Scientist: The surface our minibinder covers combines helices, strands and loops, with aromatic side chains set among polar and charged ones. It belongs to an AraC effector-binding domain-containing protein from the Bacteroidota/Chlorobiota group.

The target sequence is MDTKIIHEPLEISIYGFSGVALNKDYVGTAFRLMDKMWGIVKSQNIADEGVNIWIYEPDEQVFAGVKLKDVPPQDSGLEFKKIIINRYAYYKHTGPYNMIPQAGSKMKKEIAEQGYNISSPYIEIYGHSTPDPAKSETELLMALKE

The starting binder is MIEELREAFRRAKEGESSAALEILQKLYEASKDEEKKRLLHFWMMAVQYGKIEAAERNFEKLLKEEQ

Backbone model:
Amino acid sequence: MDTKIIHEPLEISIYGFSGVALNKDYVGTAFRLMDKMWGIVKSQNIADEGVNIWIYEPDEQVFAGVKLKDVPPQDSGLEFKKIIINRYAYYKHTGPYNMIPQAGSKMKKEIAEQGYNISSPYIEIYGHSTPDPAKSETELLMALKE
Amino acid sequence: MIEELREAFRRAKEGESSAALEILQKLYEASKDEEKKRLLHFWMMAVQYGKIEAAERNFEKLLKEEQ
Repeated sequence: MDTKIIHEPLEISIYGFSGVALNKDYVGTAFRLMDKMWGIVKSQNIADEGVNIWIYEPDEQVFAGVKLKDVPPQDSGLEFKKIIINRYAYYKHTGPYNMIPQAGSKMKKEIAEQGYNISSPYIEIYGHSTPDPAKSETELLMALKE
Repeated sequence: MIEELREAFRRAKEGESSAALEILQKLYEASKDEEKKRLLHFWMMAVQYGKIEAAERNFEKLLKEEQ
């Protein structure tokens, strides 16, 4: 199986914006939030690590953010999001972003085959800047119950 | 670089995503500026996800800030 079960806790601390994916438009919502976040980061010269992270939670909630090198100015307007996951499924997707839903479906099947139950959040980490879609690497993380 | 970006967005809006990505990829590979590369990556993500309007708004905003 390509999906790994990670029993080590993970902590993710990012800055960005939250929103609700109206009509289940997750990608459109994440892009709107990400565009707003990058506008602030650029205009205020905030030092970022270049790692875009999208976090999905129940009730169509989406958070789109970035890891920053330092704590941003207190009045930046950026929202802080901290996620702590004690156990999660991990899969590194190599390839075009439009194939991510299929990778997610495969993950869910492999998680069930290994005897685990999916919880929230689901996380997509866009950590590698590559111009070639076939070589893009996206890390998919699904929190597990218990 | 401005005219090449406008061409990439035009092609993407016309459904020519592969051509748009090739233009952006060439600009990315030619750049030595890490901030510019991050912007190009954001624009390539937008083309792959079909969110061209978001990319164009970001680009036009940056042009106004440079003035």

Colleague: Every structure and outcome here is computed, so the verdicts reflect predicted interface scores rather than measured affinities.

Scientist: What does M45N do in the binder's third helix?

Colleague: It is predicted to impair binding. A hydrophobic side chain becomes shorter and polar, but neither version docks convincingly, so contacts cannot explain the loss.

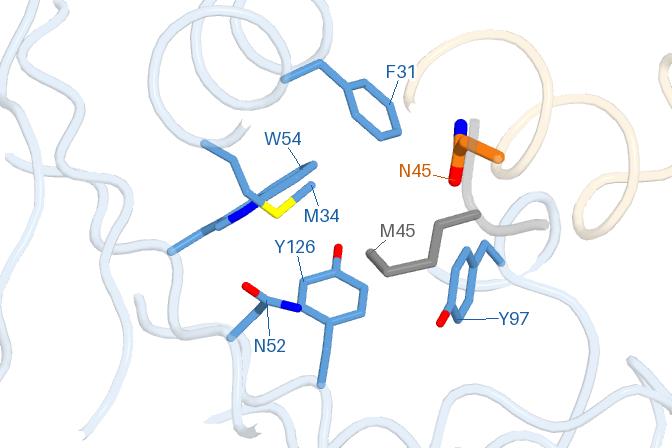
M45N near target Phe31, Trp54 and Tyr97, with the old side chain gray, the new one orange and target residues blue. The close-ups each come from a single predicted structure, whose polar contacts are dashed; the text follows the consensus of the predictions, so the two can differ.

Scientist: And Y49E, one turn along?

Colleague: This candidate underperforms in silico. An acid replaces an aromatic ring, with the binder's placement still uncertain.

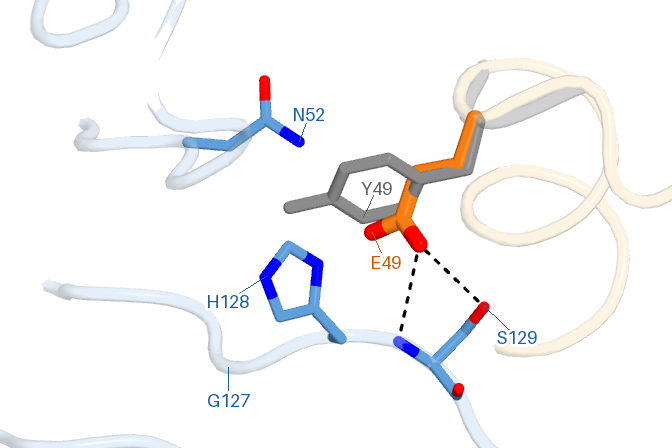
Y49E near target Asn52, His128 and Ser129, with the old binder overlaid on the new pose.

Scientist: What about A54S in the fourth helix?

Colleague: Predicted binding is essentially unchanged. The added hydroxyl leaves the docking unresolved.

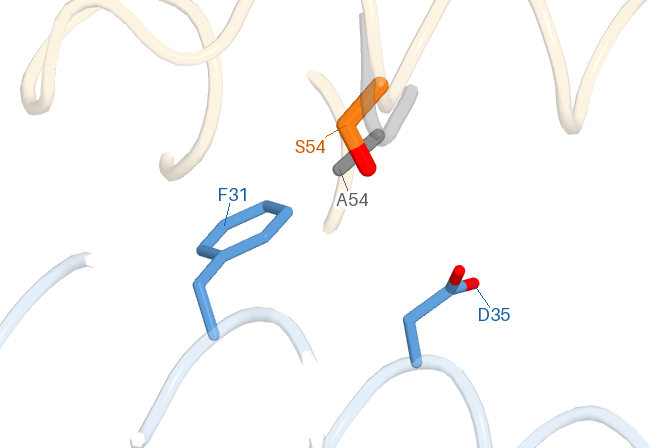
A54S near target Phe31 and Asp35.

Scientist: And M44V+A46I in the third?

Colleague: The pair is about level by the score. Both substitutions introduce branched hydrophobic side chains, and no reliable pose emerges.

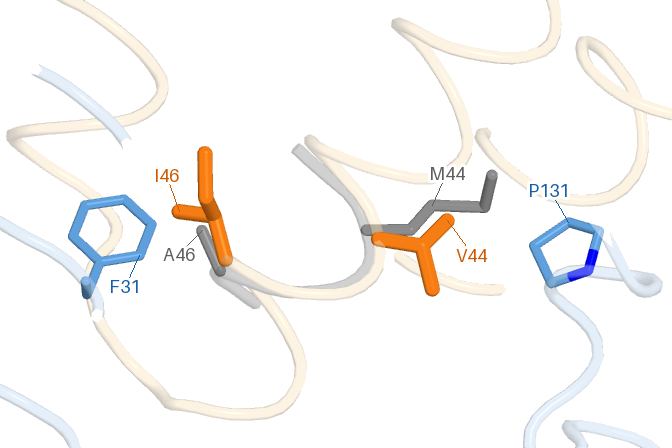
M44V+A46I near target Phe31 and Pro131.

Scientist: How does M45A fare?

Colleague: It is inferior by the score, again without trustworthy contacts. Both replacements shorten Met45, so its size may matter. The starting design remains the current lead.

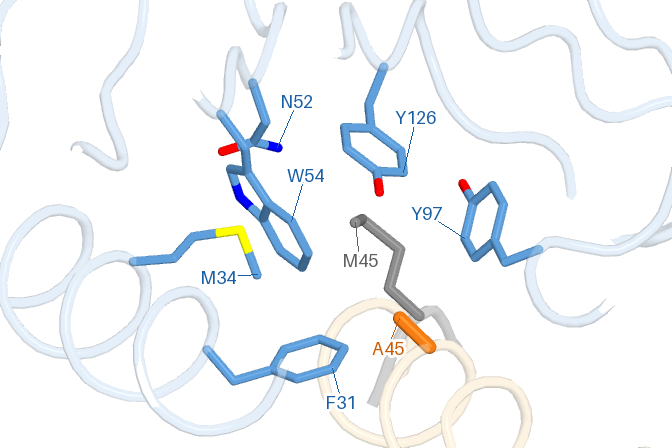
M45A near target Phe31, Trp54 and Tyr126.

Scientist: What happens with E29I in the second helix?

Colleague: Predicted binding is greatly improved, and this becomes the current lead. The binder now adopts a well-defined pose, with Ile29 against Pro131 in a target loop. Proline's nonpolar ring plausibly suits isoleucine better than charged glutamate.

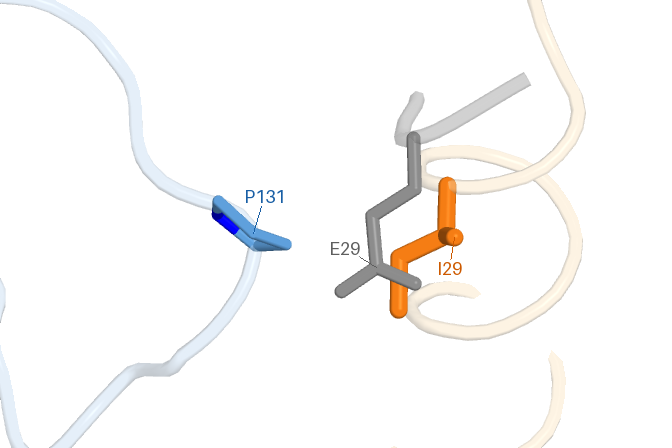
E29I beside target Pro131.

Scientist: With Ile29 in place, what does Q48M do in the third helix?

Colleague: It is predicted to impair binding severely. Binder Gln48 hydrogen-bonds to the backbone of target Tyr97 and rests against Tyr97 and Pro133. With methionine, the pose becomes uncertain again. Its side chain lacks the amide, which suggests that this bond helps position the binder.

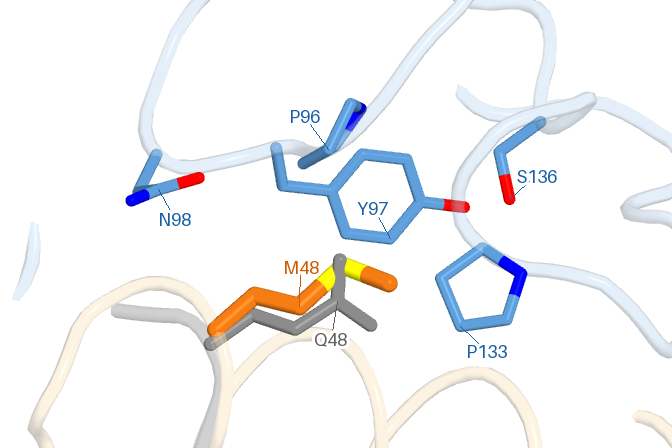
Q48M near target Tyr97 and Pro133.

Scientist: And E35K, in the same helix?

Colleague: Predicted binding is reduced. Binder Glu35 only grazes target Lys42, whereas lysine forms a salt bridge with target Asp48 and hydrogen bonds to the backbone of Val41 and Ile46. Other contacts appear too, but binder His41 and Met44 lose their packing against target Tyr97 and Pro133, respectively. Those losses may outweigh the gains.

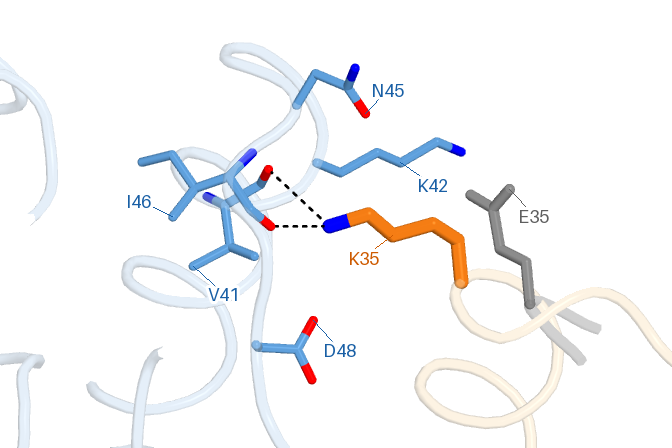
E35K near target Val41, Lys42, Ile46 and Asp48.

Scientist: What about Y49K?

Colleague: It outperforms the current lead in silico and takes its place. Binder Tyr49 lies against target Val27, Phe31, Trp54 and Tyr97 and hydrogen-bonds to Tyr126. Lysine keeps all of that and also packs against Tyr126. Its flexible hydrocarbon stem may fit between the rings while its amine supplies the hydrogen bond, a combination that the shorter, acidic glutamate tried earlier cannot offer.

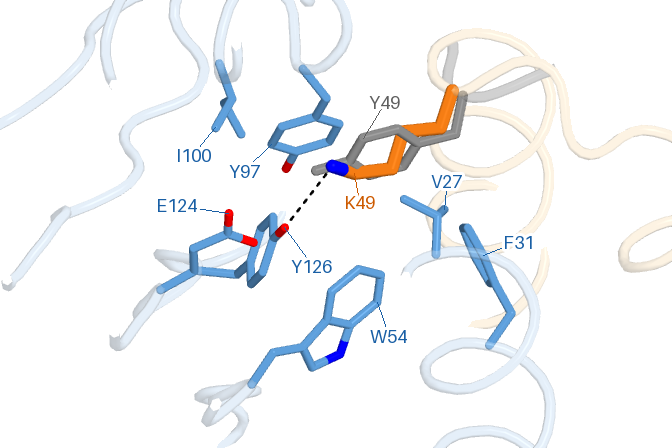
Y49K among target Val27, Phe31, Trp54, Tyr97 and Tyr126.

Scientist: Carrying Ile29 and Lys49, how does Y28F fare in the second helix?

Colleague: Predicted binding is about the same, so Tyr28 stays. Phenylalanine gives up the hydrogen bond to target Ser129 but still covers Ser129, Thr130 and Pro131. The ring seems to matter more than its hydroxyl.

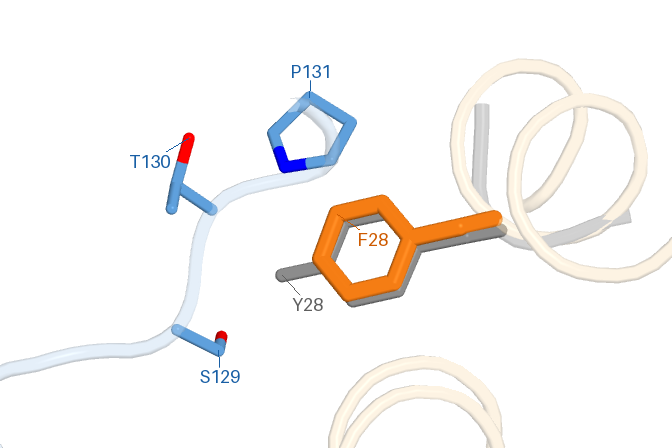
Y28F beside target Ser129, Thr130 and Pro131.

Scientist: And R38D in the third helix?

Colleague: That candidate is inferior by the score. Binder Arg38 leans on target Trp38 and Lys42, despite sharing the lysine's positive charge. Aspartate makes a salt bridge with Lys42 but loses the packing, apparently a poor exchange.

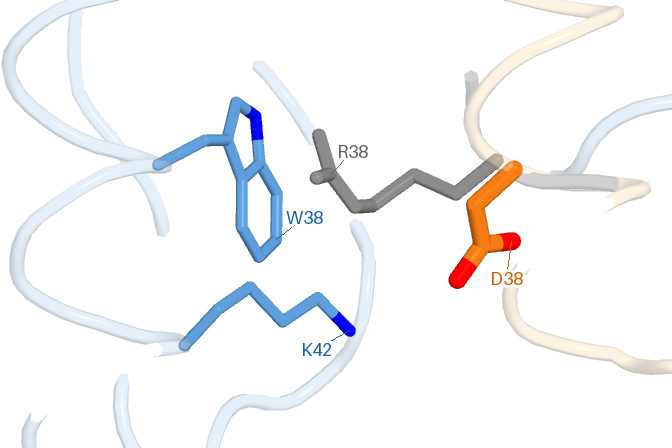
R38D beside target Trp38 and Lys42.

Scientist: What about R38F?

Colleague: It underperforms by a wide margin in silico. Phenylalanine still touches target Trp38 and Lys42 and removes the like-charge pairing, so the contacts do not explain the drop. Packing alone is evidently not enough here.

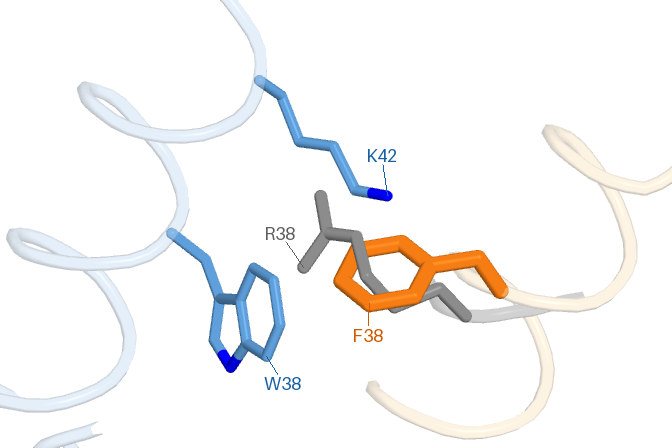
R38F beside target Trp38 and Lys42.

Scientist: What does K61H do in the fourth helix?

Colleague: It is predicted to impair binding. Binder Lys61 forms a salt bridge with target Asp35, while histidine makes no lasting contact, probably because it is shorter and mostly uncharged.

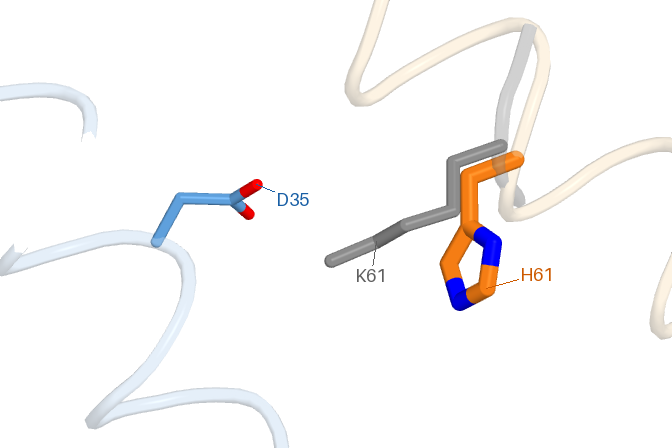
K61H near target Asp35.

Scientist: And W43F+E65L, in the third and fourth helices?

Colleague: The pair is far superior by the score and becomes the current lead. Neither position holds a contact with the target, before or after. Elsewhere, binder Phe42 trades target Phe31 for Trp38, and binder Arg57 gains a salt bridge with target Asp35. Binder Asn58 loses its hydrogen bond to that aspartate, and binder Lys51 leaves target Gly28. The substitutions may alter how the helices settle together, but neither can be credited alone.

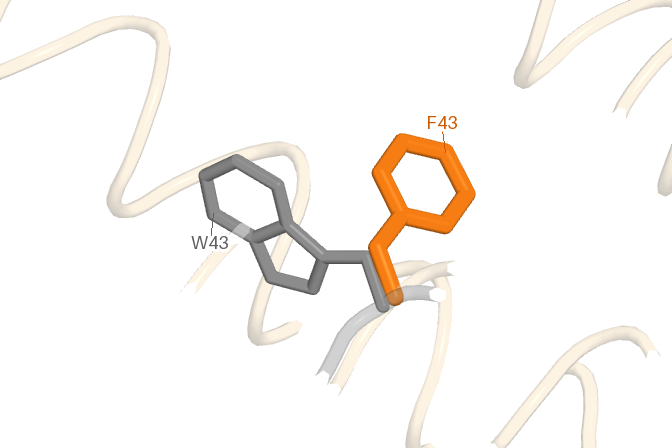
W43F from the W43F+E65L pair, with no target residue close enough to be drawn.

Scientist: On that background, what about E35D+E56K, also in those helices?

Colleague: Predicted binding is effectively unchanged, and neither is kept. Binder position 35 goes from no lasting contact to brushing target Lys42, while position 56 stays out of contact.

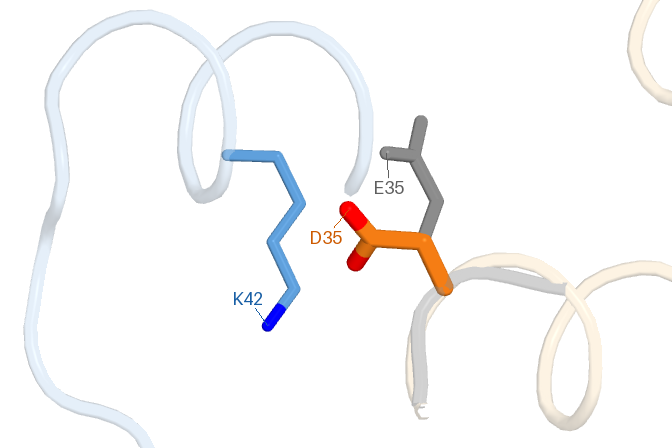
E35D from the E35D+E56K pair, near target Lys42.

Scientist: How does R38F+K49I fare?

Colleague: Predicted binding is reduced. Phenylalanine retains Arg38's contacts with target Trp38 and Lys42. Isoleucine still meets target Val27, Phe31 and Tyr97 but loses Trp54 and Tyr126, hydrogen bond included. Other contacts shift, and binder His41 no longer hydrogen-bonds to target Tyr97. Isoleucine may lack the reach and polar tip for this site, but R38F is unfavorable alone on an earlier lead, so the loss cannot be assigned to K49I.

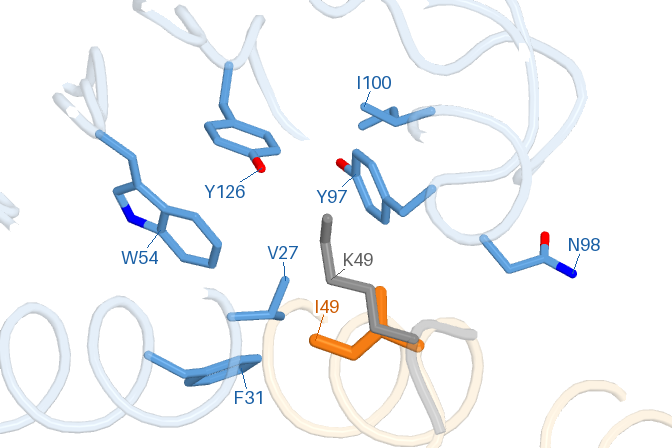
K49I from the R38F+K49I pair, near target Phe31, Trp54, Tyr97 and Tyr126.

Scientist: Which design is best overall?

Colleague: The one carrying E29I+W43F+Y49K+E65L. It is far superior to the start by the score, and its interface is predicted with confidence.

Its sequence is MIEELREAFRRAKEGESSAALEILQKLYIASKDEEKKRLLHFFMMAVQKGKIEAAERNFEKLLKLEQ

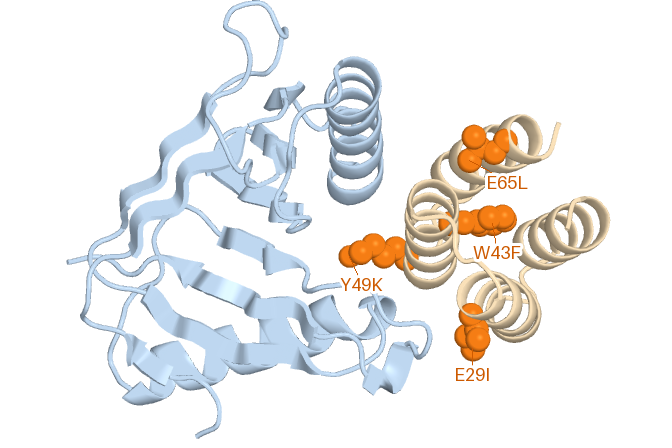
The final complex, with the target pale blue, the binder pale orange and side chains that differ from the start as orange spheres.

Scientist: So what does this target want from a binder?

Colleague: The predictions favor long side chains against the target's aromatic cluster of Phe31, Trp54, Tyr97 and Tyr126. Binder Met45 and Lys49 both pack there, and the lysine adds a hydrogen bond to Tyr126. Beside them, binder Gln48 offers an amide to the target's Tyr97 backbone. The target loop around Pro131 suits nonpolar cover from binder Ile29 and an aromatic ring at position 28.

Around the edges, the predictions favor binder Arg38 against target Trp38 and a long, positive side chain at binder position 61 for target Asp35, which binder Arg57 also engages. Phe43 and Leu65 are favored as a pair, away from direct contact. They argue against shortening Met45, removing the Gln48 amide, putting an acid at position 49, or swapping Arg38 for aspartate or phenylalanine. They also disfavor new salt bridges that come at the cost of existing packing.